Side-chain changes in a nanobody designed against the probable cyclase otaY

The target was the probable cyclase otaY from Aspergillus carbonarius.

Target sequence: MTTPTPTTLKHHATTILTTLVNDRQTAAIEHLLHPTITLKHNDLPAMSKSELIAFWPEVLAQSPHFRVQIRDVIAEGNKVWVYSRVEGRLGEGVMDDFHMMVFDEEGLVVRSTGVQRVVEGEM

Starting nanobody, numbered sequentially rather than by an antibody scheme: EVQLVESGGGLVQPGRSLTLSCAASGFTISTFYLGWYRQAPGKQRELVAAIHSGGTEYADSVKGRFTISRDNAKNSIYLQMNSLRPEDTALYYCAAEDYVAPADTYWGQGTQVTVSS

Co-folded model of the target and the binder:
Amino acid sequence: MTTPTPTTLKHHATTILTTLVNDRQTAAIEHLLHPTITLKHNDLPAMSKSELIAFWPEVLAQSPHFRVQIRDVIAEGNKVWVYSRVEGRLGEGVMDDFHMMVFDEEGLVVRSTGVQRVVEGEM
Amino acid sequence: EVQLVESGGGLVQPGRSLTLSCAASGFTISTFYLGWYRQAPGKQRELVAAIHSGGTEYADSVKGRFTISRDNAKNSIYLQMNSLRPEDTALYYCAAEDYVAPADTYWGQGTQVTVSS
């Protein structure tokens, strides 16, 4: 198996985000996540793959207008950084969202780290 | 619209027990990091116990005496406080942070626990 190109890794990273949020299809991205993936968001405890899959449907139910717009994507080696704009989680708030994803040699995500900030508070 | 309402505080004698409750509205607690914090006079607010999808966490000073739990059906979390001591006297707050899109921590107004003879 050949190592995925940076273009392929960028595509995997953005597909995970848009499929989970915009397409609202949790099961459709399971095959892109390594079984031992750790998903860290802000300063909160990391999530496992099984934890993400179990609660994401509840996130979607709470957030009927949840949307992500990809703004920029950069890859270097086996890491991809995604800058996106997010809205509709629990109201009208808009946030900048940054995710760094680390991939294995088969193109599966083994680690994801995300941070967010509120846009409306920015001057 | 988002609210956390604590209840169950009061004045109790050392060695007794209390159960604190926190009812959440405006969101479903299953996708949140939830915790109890306390602040005694002249001290900084400290984490007492937290609960999330991966388990529970406790401050060293309360391990073995306090138990955090949640009931997703009632959209509530609880703090069972056993073997209370005077140093547990504090204003106790329920708090919630969104795992998915944390902006700010949501806080209740607090419930007073006073332990004295």

All structures and binding outcomes were computed predictions, not measurements.

The first candidate changed threonine 28 to alanine, threonine 31 to histidine and tyrosine 33 to valine in the binder's CDR1. Thr28 had contacted target Gln62, Thr31 had hydrogen-bonded to target Gln62 and Arg89, and Tyr33 had rested on target Leu44 and Pro45. With these changes, the binder was predicted to hold the target about as firmly, and the starting design remained the baseline. The pose shifted, leaving Ala28 in marginal contact, His31 against target Phe55 and Glu58, and Val33 on target Pro45. New contacts elsewhere may have offset the losses.

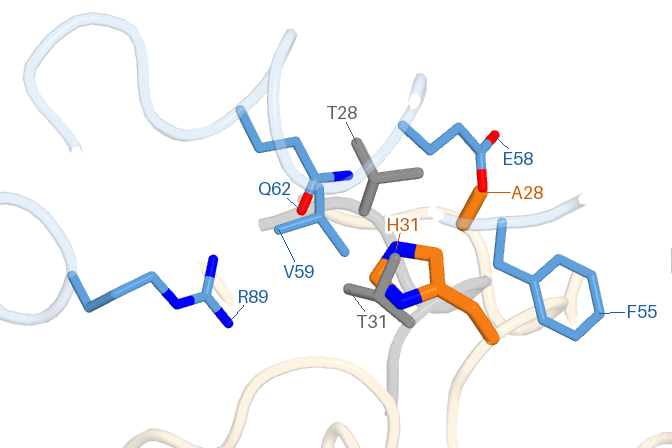
Threonine 31 to histidine and threonine 28 to alanine near target Phe55, Glu58 and Gln62, with old side chains gray, new ones orange and target residues blue. Each close-up shows one of several predicted models, with close polar atoms joined by dashes; the text counts only contacts that most of the models share.

The next candidate changed glycine 54 to tyrosine in CDR2, where the glycine backbone had hydrogen-bonded to target Glu51. The model indicated slightly improved binding, and this became the baseline. Tyr54 lay against target Glu51 and Phe55, probably covering surface that glycine could not reach.

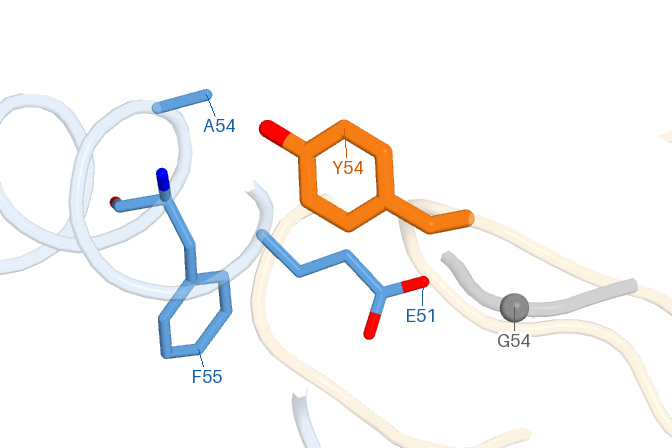
Glycine 54 to tyrosine, with target Glu51 and Phe55.

Histidine 52 to tyrosine, glutamate 97 to arginine and alanine 101 to asparagine were then combined. His52 in CDR2 had grazed target Pro45, while Glu97 and Ala101 in CDR3 had touched target Leu44 and Met95, respectively. As modeled, the combination appeared to enhance binding greatly, and all three changes were carried forward. Tyr52 settled on target Pro45, Asn101 stayed on target Met95, and Arg97 added a salt bridge to target Asp43. Placing a positive charge near that carboxylate plausibly helped, although this candidate alone could not apportion the gain.

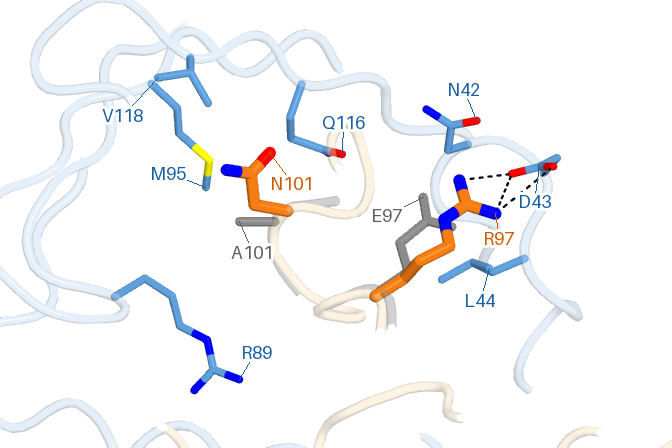
Alanine 101 to asparagine and glutamate 97 to arginine, with target Asp43, Leu44 and Met95.

Changing tyrosine 33 to methionine replaced the binder ring lying over target Leu44 and Pro45. This left the predicted hold looser than the baseline's, and the change was dropped. Met33 only brushed target Leu44, suggesting that a flexible chain covered this nonpolar loop less well than a ring.

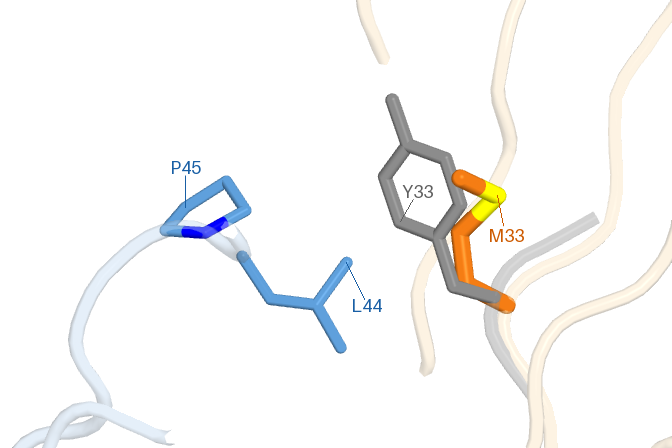
Tyrosine 33 to methionine, with target Leu44 and Pro45.

Another candidate returned tyrosine 54 to glycine. In the baseline, Tyr54 touched target Pro45, Ala46, Met47 and Glu51 and hydrogen-bonded to the Pro45 backbone. For this variant, the computed strength of binding shrank, so the baseline stood. Gly54 scarcely reached target Glu51, again pointing to the value of a large side chain here.

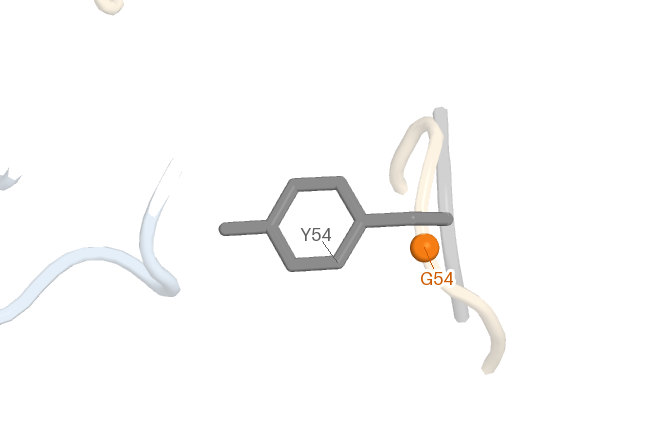
Tyrosine 54 to glycine, with the old binder laid onto the new pose and no target residue close enough to be drawn.

Proline 102 to threonine altered a CDR3 residue nestled against target His41, Asn42, Leu44 and Gln116. In this variant, the predicted interaction was roughly preserved, and proline was retained. Thr102 occupied the same site and formed hydrogen bonds to target Asn42 and Gln116. These may only have repaid the cost of desolvating a hydroxyl and losing proline's rigidity.

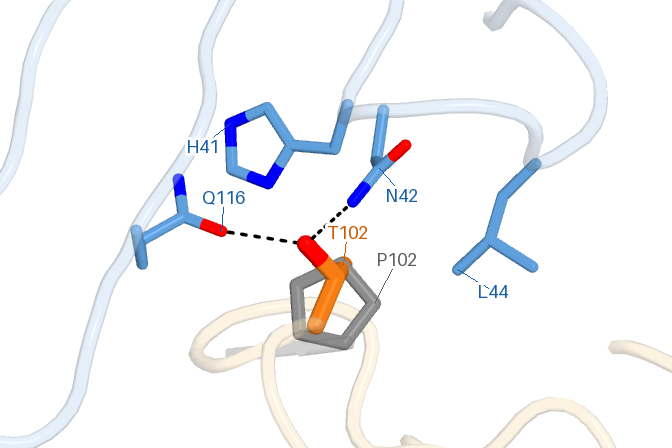
Proline 102 to threonine, with target His41, Asn42, Leu44 and Gln116.

Threonine 31 to tryptophan came next. Besides hydrogen-bonding to target Gln62 and Arg89, Thr31 had fitted against the target helix at Phe55, Glu58 and Val59. With tryptophan, the binder was predicted to hold the target far less firmly, and the change was discarded. No reliable pose emerged, so new contacts could not be assigned. The indole may have been too large for the site.

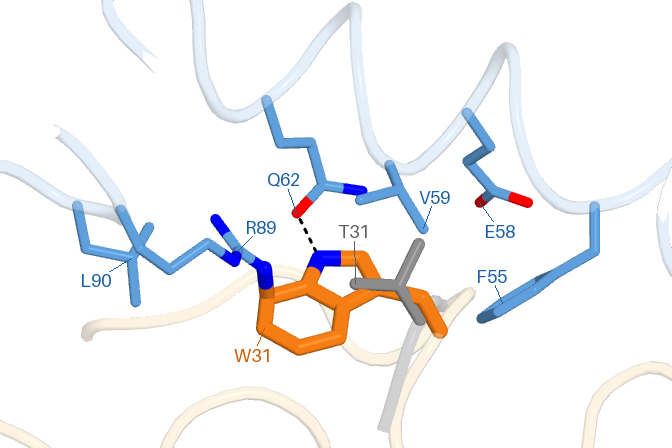
Threonine 31 to tryptophan, with target Phe55, Glu58, Val59, Gln62 and Arg89.

Arginine 97 to glutamate reverted the binder residue that paired with target Asp43 and touched target Leu44. The model indicated greatly impaired binding, and arginine stayed. Glu97 still touched Leu44, but the salt bridge was gone. This reversion isolated one member of the earlier triple change and supported charge complementarity with Asp43 as a major source of that gain.

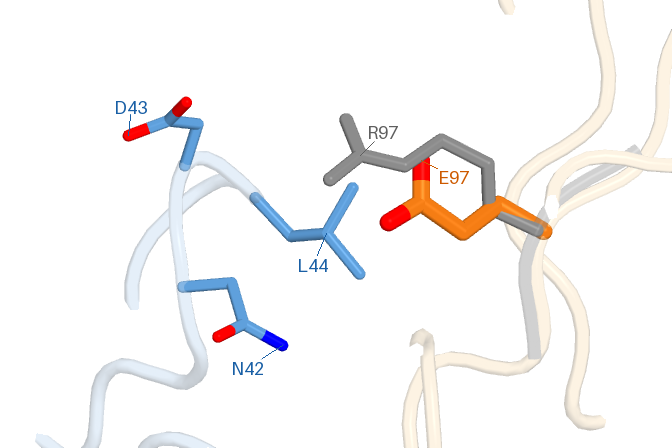
Arginine 97 to glutamate, with target Asn42, Asp43 and Leu44.

Glutamate 57 to alanine shortened a CDR2 residue that only skimmed target Pro45. As modeled, the change appeared to impair binding, and it was not kept. Ala57 had no consistent contact with the target, and the contacts did not explain the result.

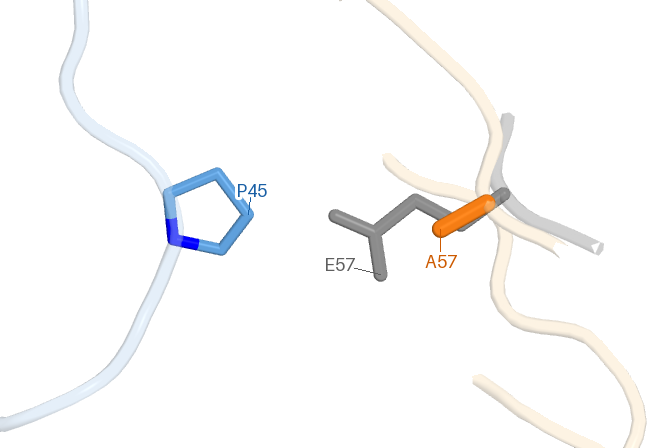
Glutamate 57 to alanine, with target Pro45.

Threonine 31 to phenylalanine revisited the binder residue linking the target helix and target Arg89. It left the predicted hold looser than the baseline's, so threonine remained. Phe31 reached target Met47, Phe55, Trp56 and Val59 but lacked threonine's hydrogen bonds, and binder Tyr54 lost its contact with target Pro45. The added nonpolar contact apparently did not make up for these disturbances.

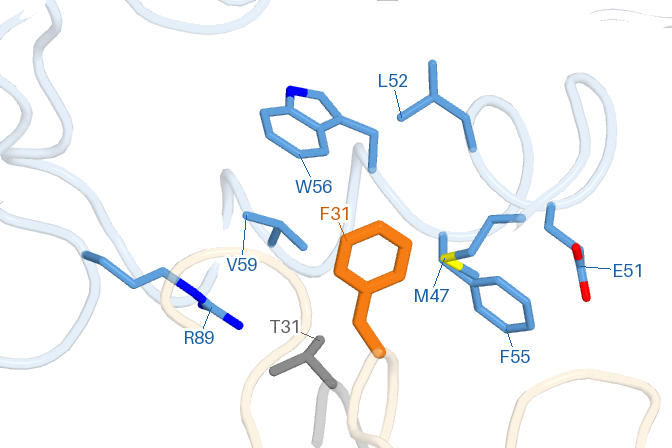
Threonine 31 to phenylalanine, with target Met47, Phe55, Trp56 and Val59.

Tyrosine 54 to phenylalanine removed the hydroxyl from a binder residue that hydrogen-bonded to the target Pro45 backbone and lay along target Ala46, Met47 and Glu51. For this variant, the computed strength of binding grew slightly, making it the baseline. Phe54 sat against target Met47, Glu51 and Phe55, and binder Arg97 gained a hydrogen bond to target Asn42. Without its polar tether, the ring may have fitted the hydrophobic patch better.

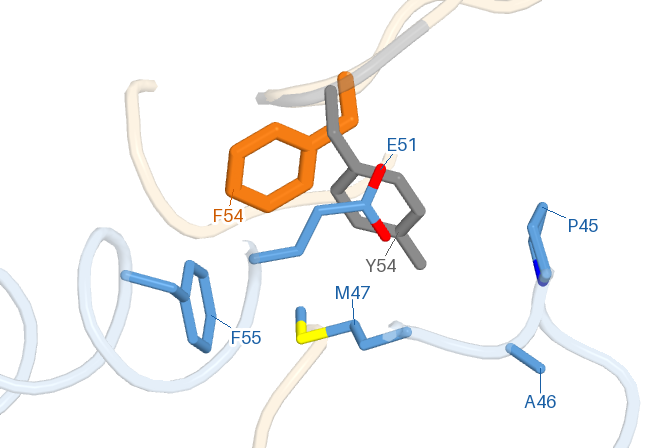
Tyrosine 54 to phenylalanine, with target Pro45, Met47, Glu51 and Phe55.

Threonine 31 to isoleucine put a similarly branched but nonpolar residue where the binder had hydrogen-bonded to target Gln62 and Arg89. In this variant, the predicted interaction was weakened, and the baseline was unchanged. Ile31 kept the contacts with target Phe55, Glu58, Val59 and Gln62 but not the hydrogen bonds. The hydroxyl therefore seemed useful in this pose, although the earlier histidine candidate, with its other changes and shifted pose, had managed without it.

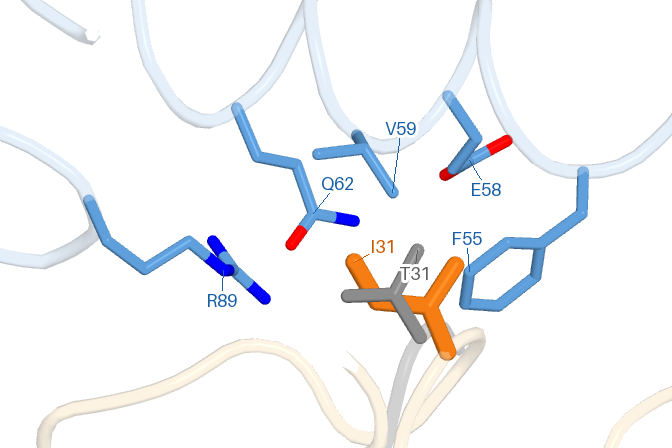
Threonine 31 to isoleucine, with target Phe55, Glu58, Val59, Gln62 and Arg89.

Asparagine 101 to phenylalanine enlarged a CDR3 residue touching target Met95 and Gln116. With this change, the binder was expected to hold the target about as firmly, and asparagine was kept. Phe101 additionally reached target Phe66, Val86 and Arg89, but binder Val100 lost touch with Phe66 and Arg89. The ring seemed largely to take over its neighbor's contacts.

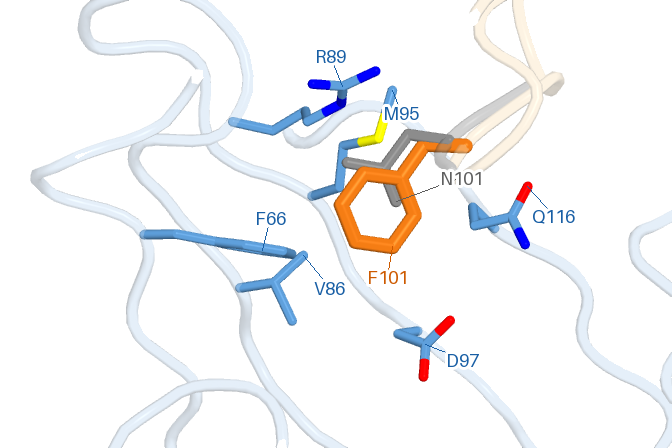
Asparagine 101 to phenylalanine, with target Phe66, Val86, Arg89, Met95 and Gln116.

A further candidate combined tyrosine 33 to phenylalanine, glutamate 57 to tyrosine and asparagine 101 to isoleucine. Tyr33 had covered target Leu44 and Pro45, Glu57 had grazed that proline, and Asn101 had met target Met95 and Gln116. The model indicated essentially unaltered binding, and none of the changes was adopted. Phe33 kept tyrosine's contacts, Tyr57 made no lasting contact, and Ile101 added target Arg89. A ring without a hydroxyl may have sufficed at position 33, though opposing effects could have canceled.

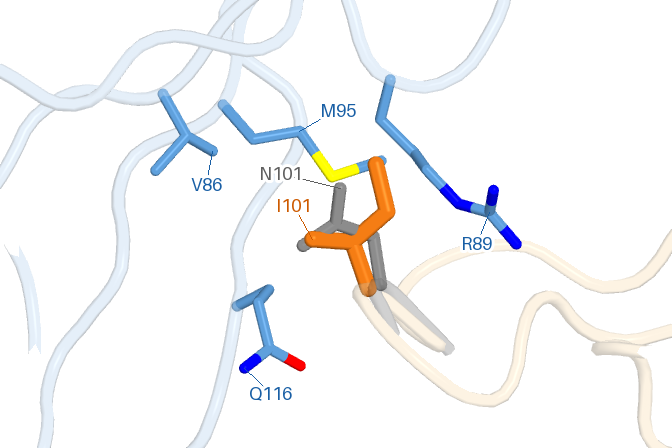
Asparagine 101 to isoleucine, with target Val86, Arg89, Met95 and Gln116.

Tyrosine 99 to arginine replaced a CDR3 residue that lay among target Leu44, Pro45, Met47 and Phe55 and hydrogen-bonded to target His41 and Pro45. As modeled, it appeared to impair binding, and tyrosine stayed. Arg99 kept the hydrogen bonds and still touched Met47 and Phe55, but no longer lay against Leu44 and Pro45. The ring's fit to the target loop was probably what was missed.

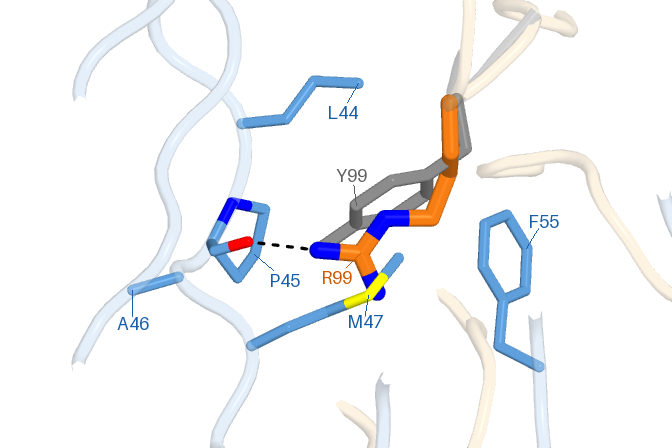
Tyrosine 99 to arginine, with target Leu44, Pro45, Met47 and Phe55.

The best design overall carried histidine 52 to tyrosine, glycine 54 to phenylalanine, glutamate 97 to arginine and alanine 101 to asparagine. It was predicted to bind far better than the starting design, with a confidently modeled interface.

Final sequence: EVQLVESGGGLVQPGRSLTLSCAASGFTISTFYLGWYRQAPGKQRELVAAIYSFGTEYADSVKGRFTISRDNAKNSIYLQMNSLRPEDTALYYCAARDYVNPADTYWGQGTQVTVSS

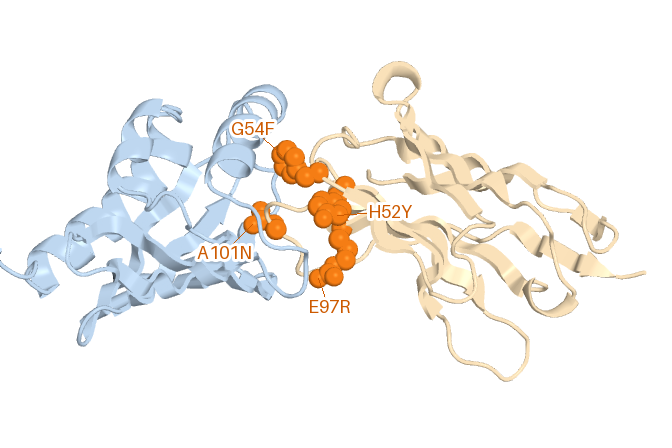
The whole final complex, with the target pale blue, the binder pale orange and side chains that differ from the start as orange spheres.

Taken together, the predictions favored arginine at binder position 97, opposite target Asp43, and aromatic rings at binder positions 33, 54 and 99, over the target surface formed by Leu44, Pro45, Met47 and Phe55. Phenylalanine was slightly preferred to tyrosine at 54. At binder position 31 they favored threonine, small enough to fit the target helix and able to hydrogen-bond to target Gln62 and Arg89. Binder Asp98, paired with target Arg89, and binder Val100, among the target's nonpolar side chains, also formed part of the interface but were never varied, and the effect of binder Tyr52 was not isolated.

Binder positions 101 and 102 tolerated the substitutions tried, but extra contacts there brought no predicted gain. The predictions disfavored a negative charge at 97, large or nonpolar replacements at 31, alanine at 57, and single changes that removed the ring at 33, 54 or 99.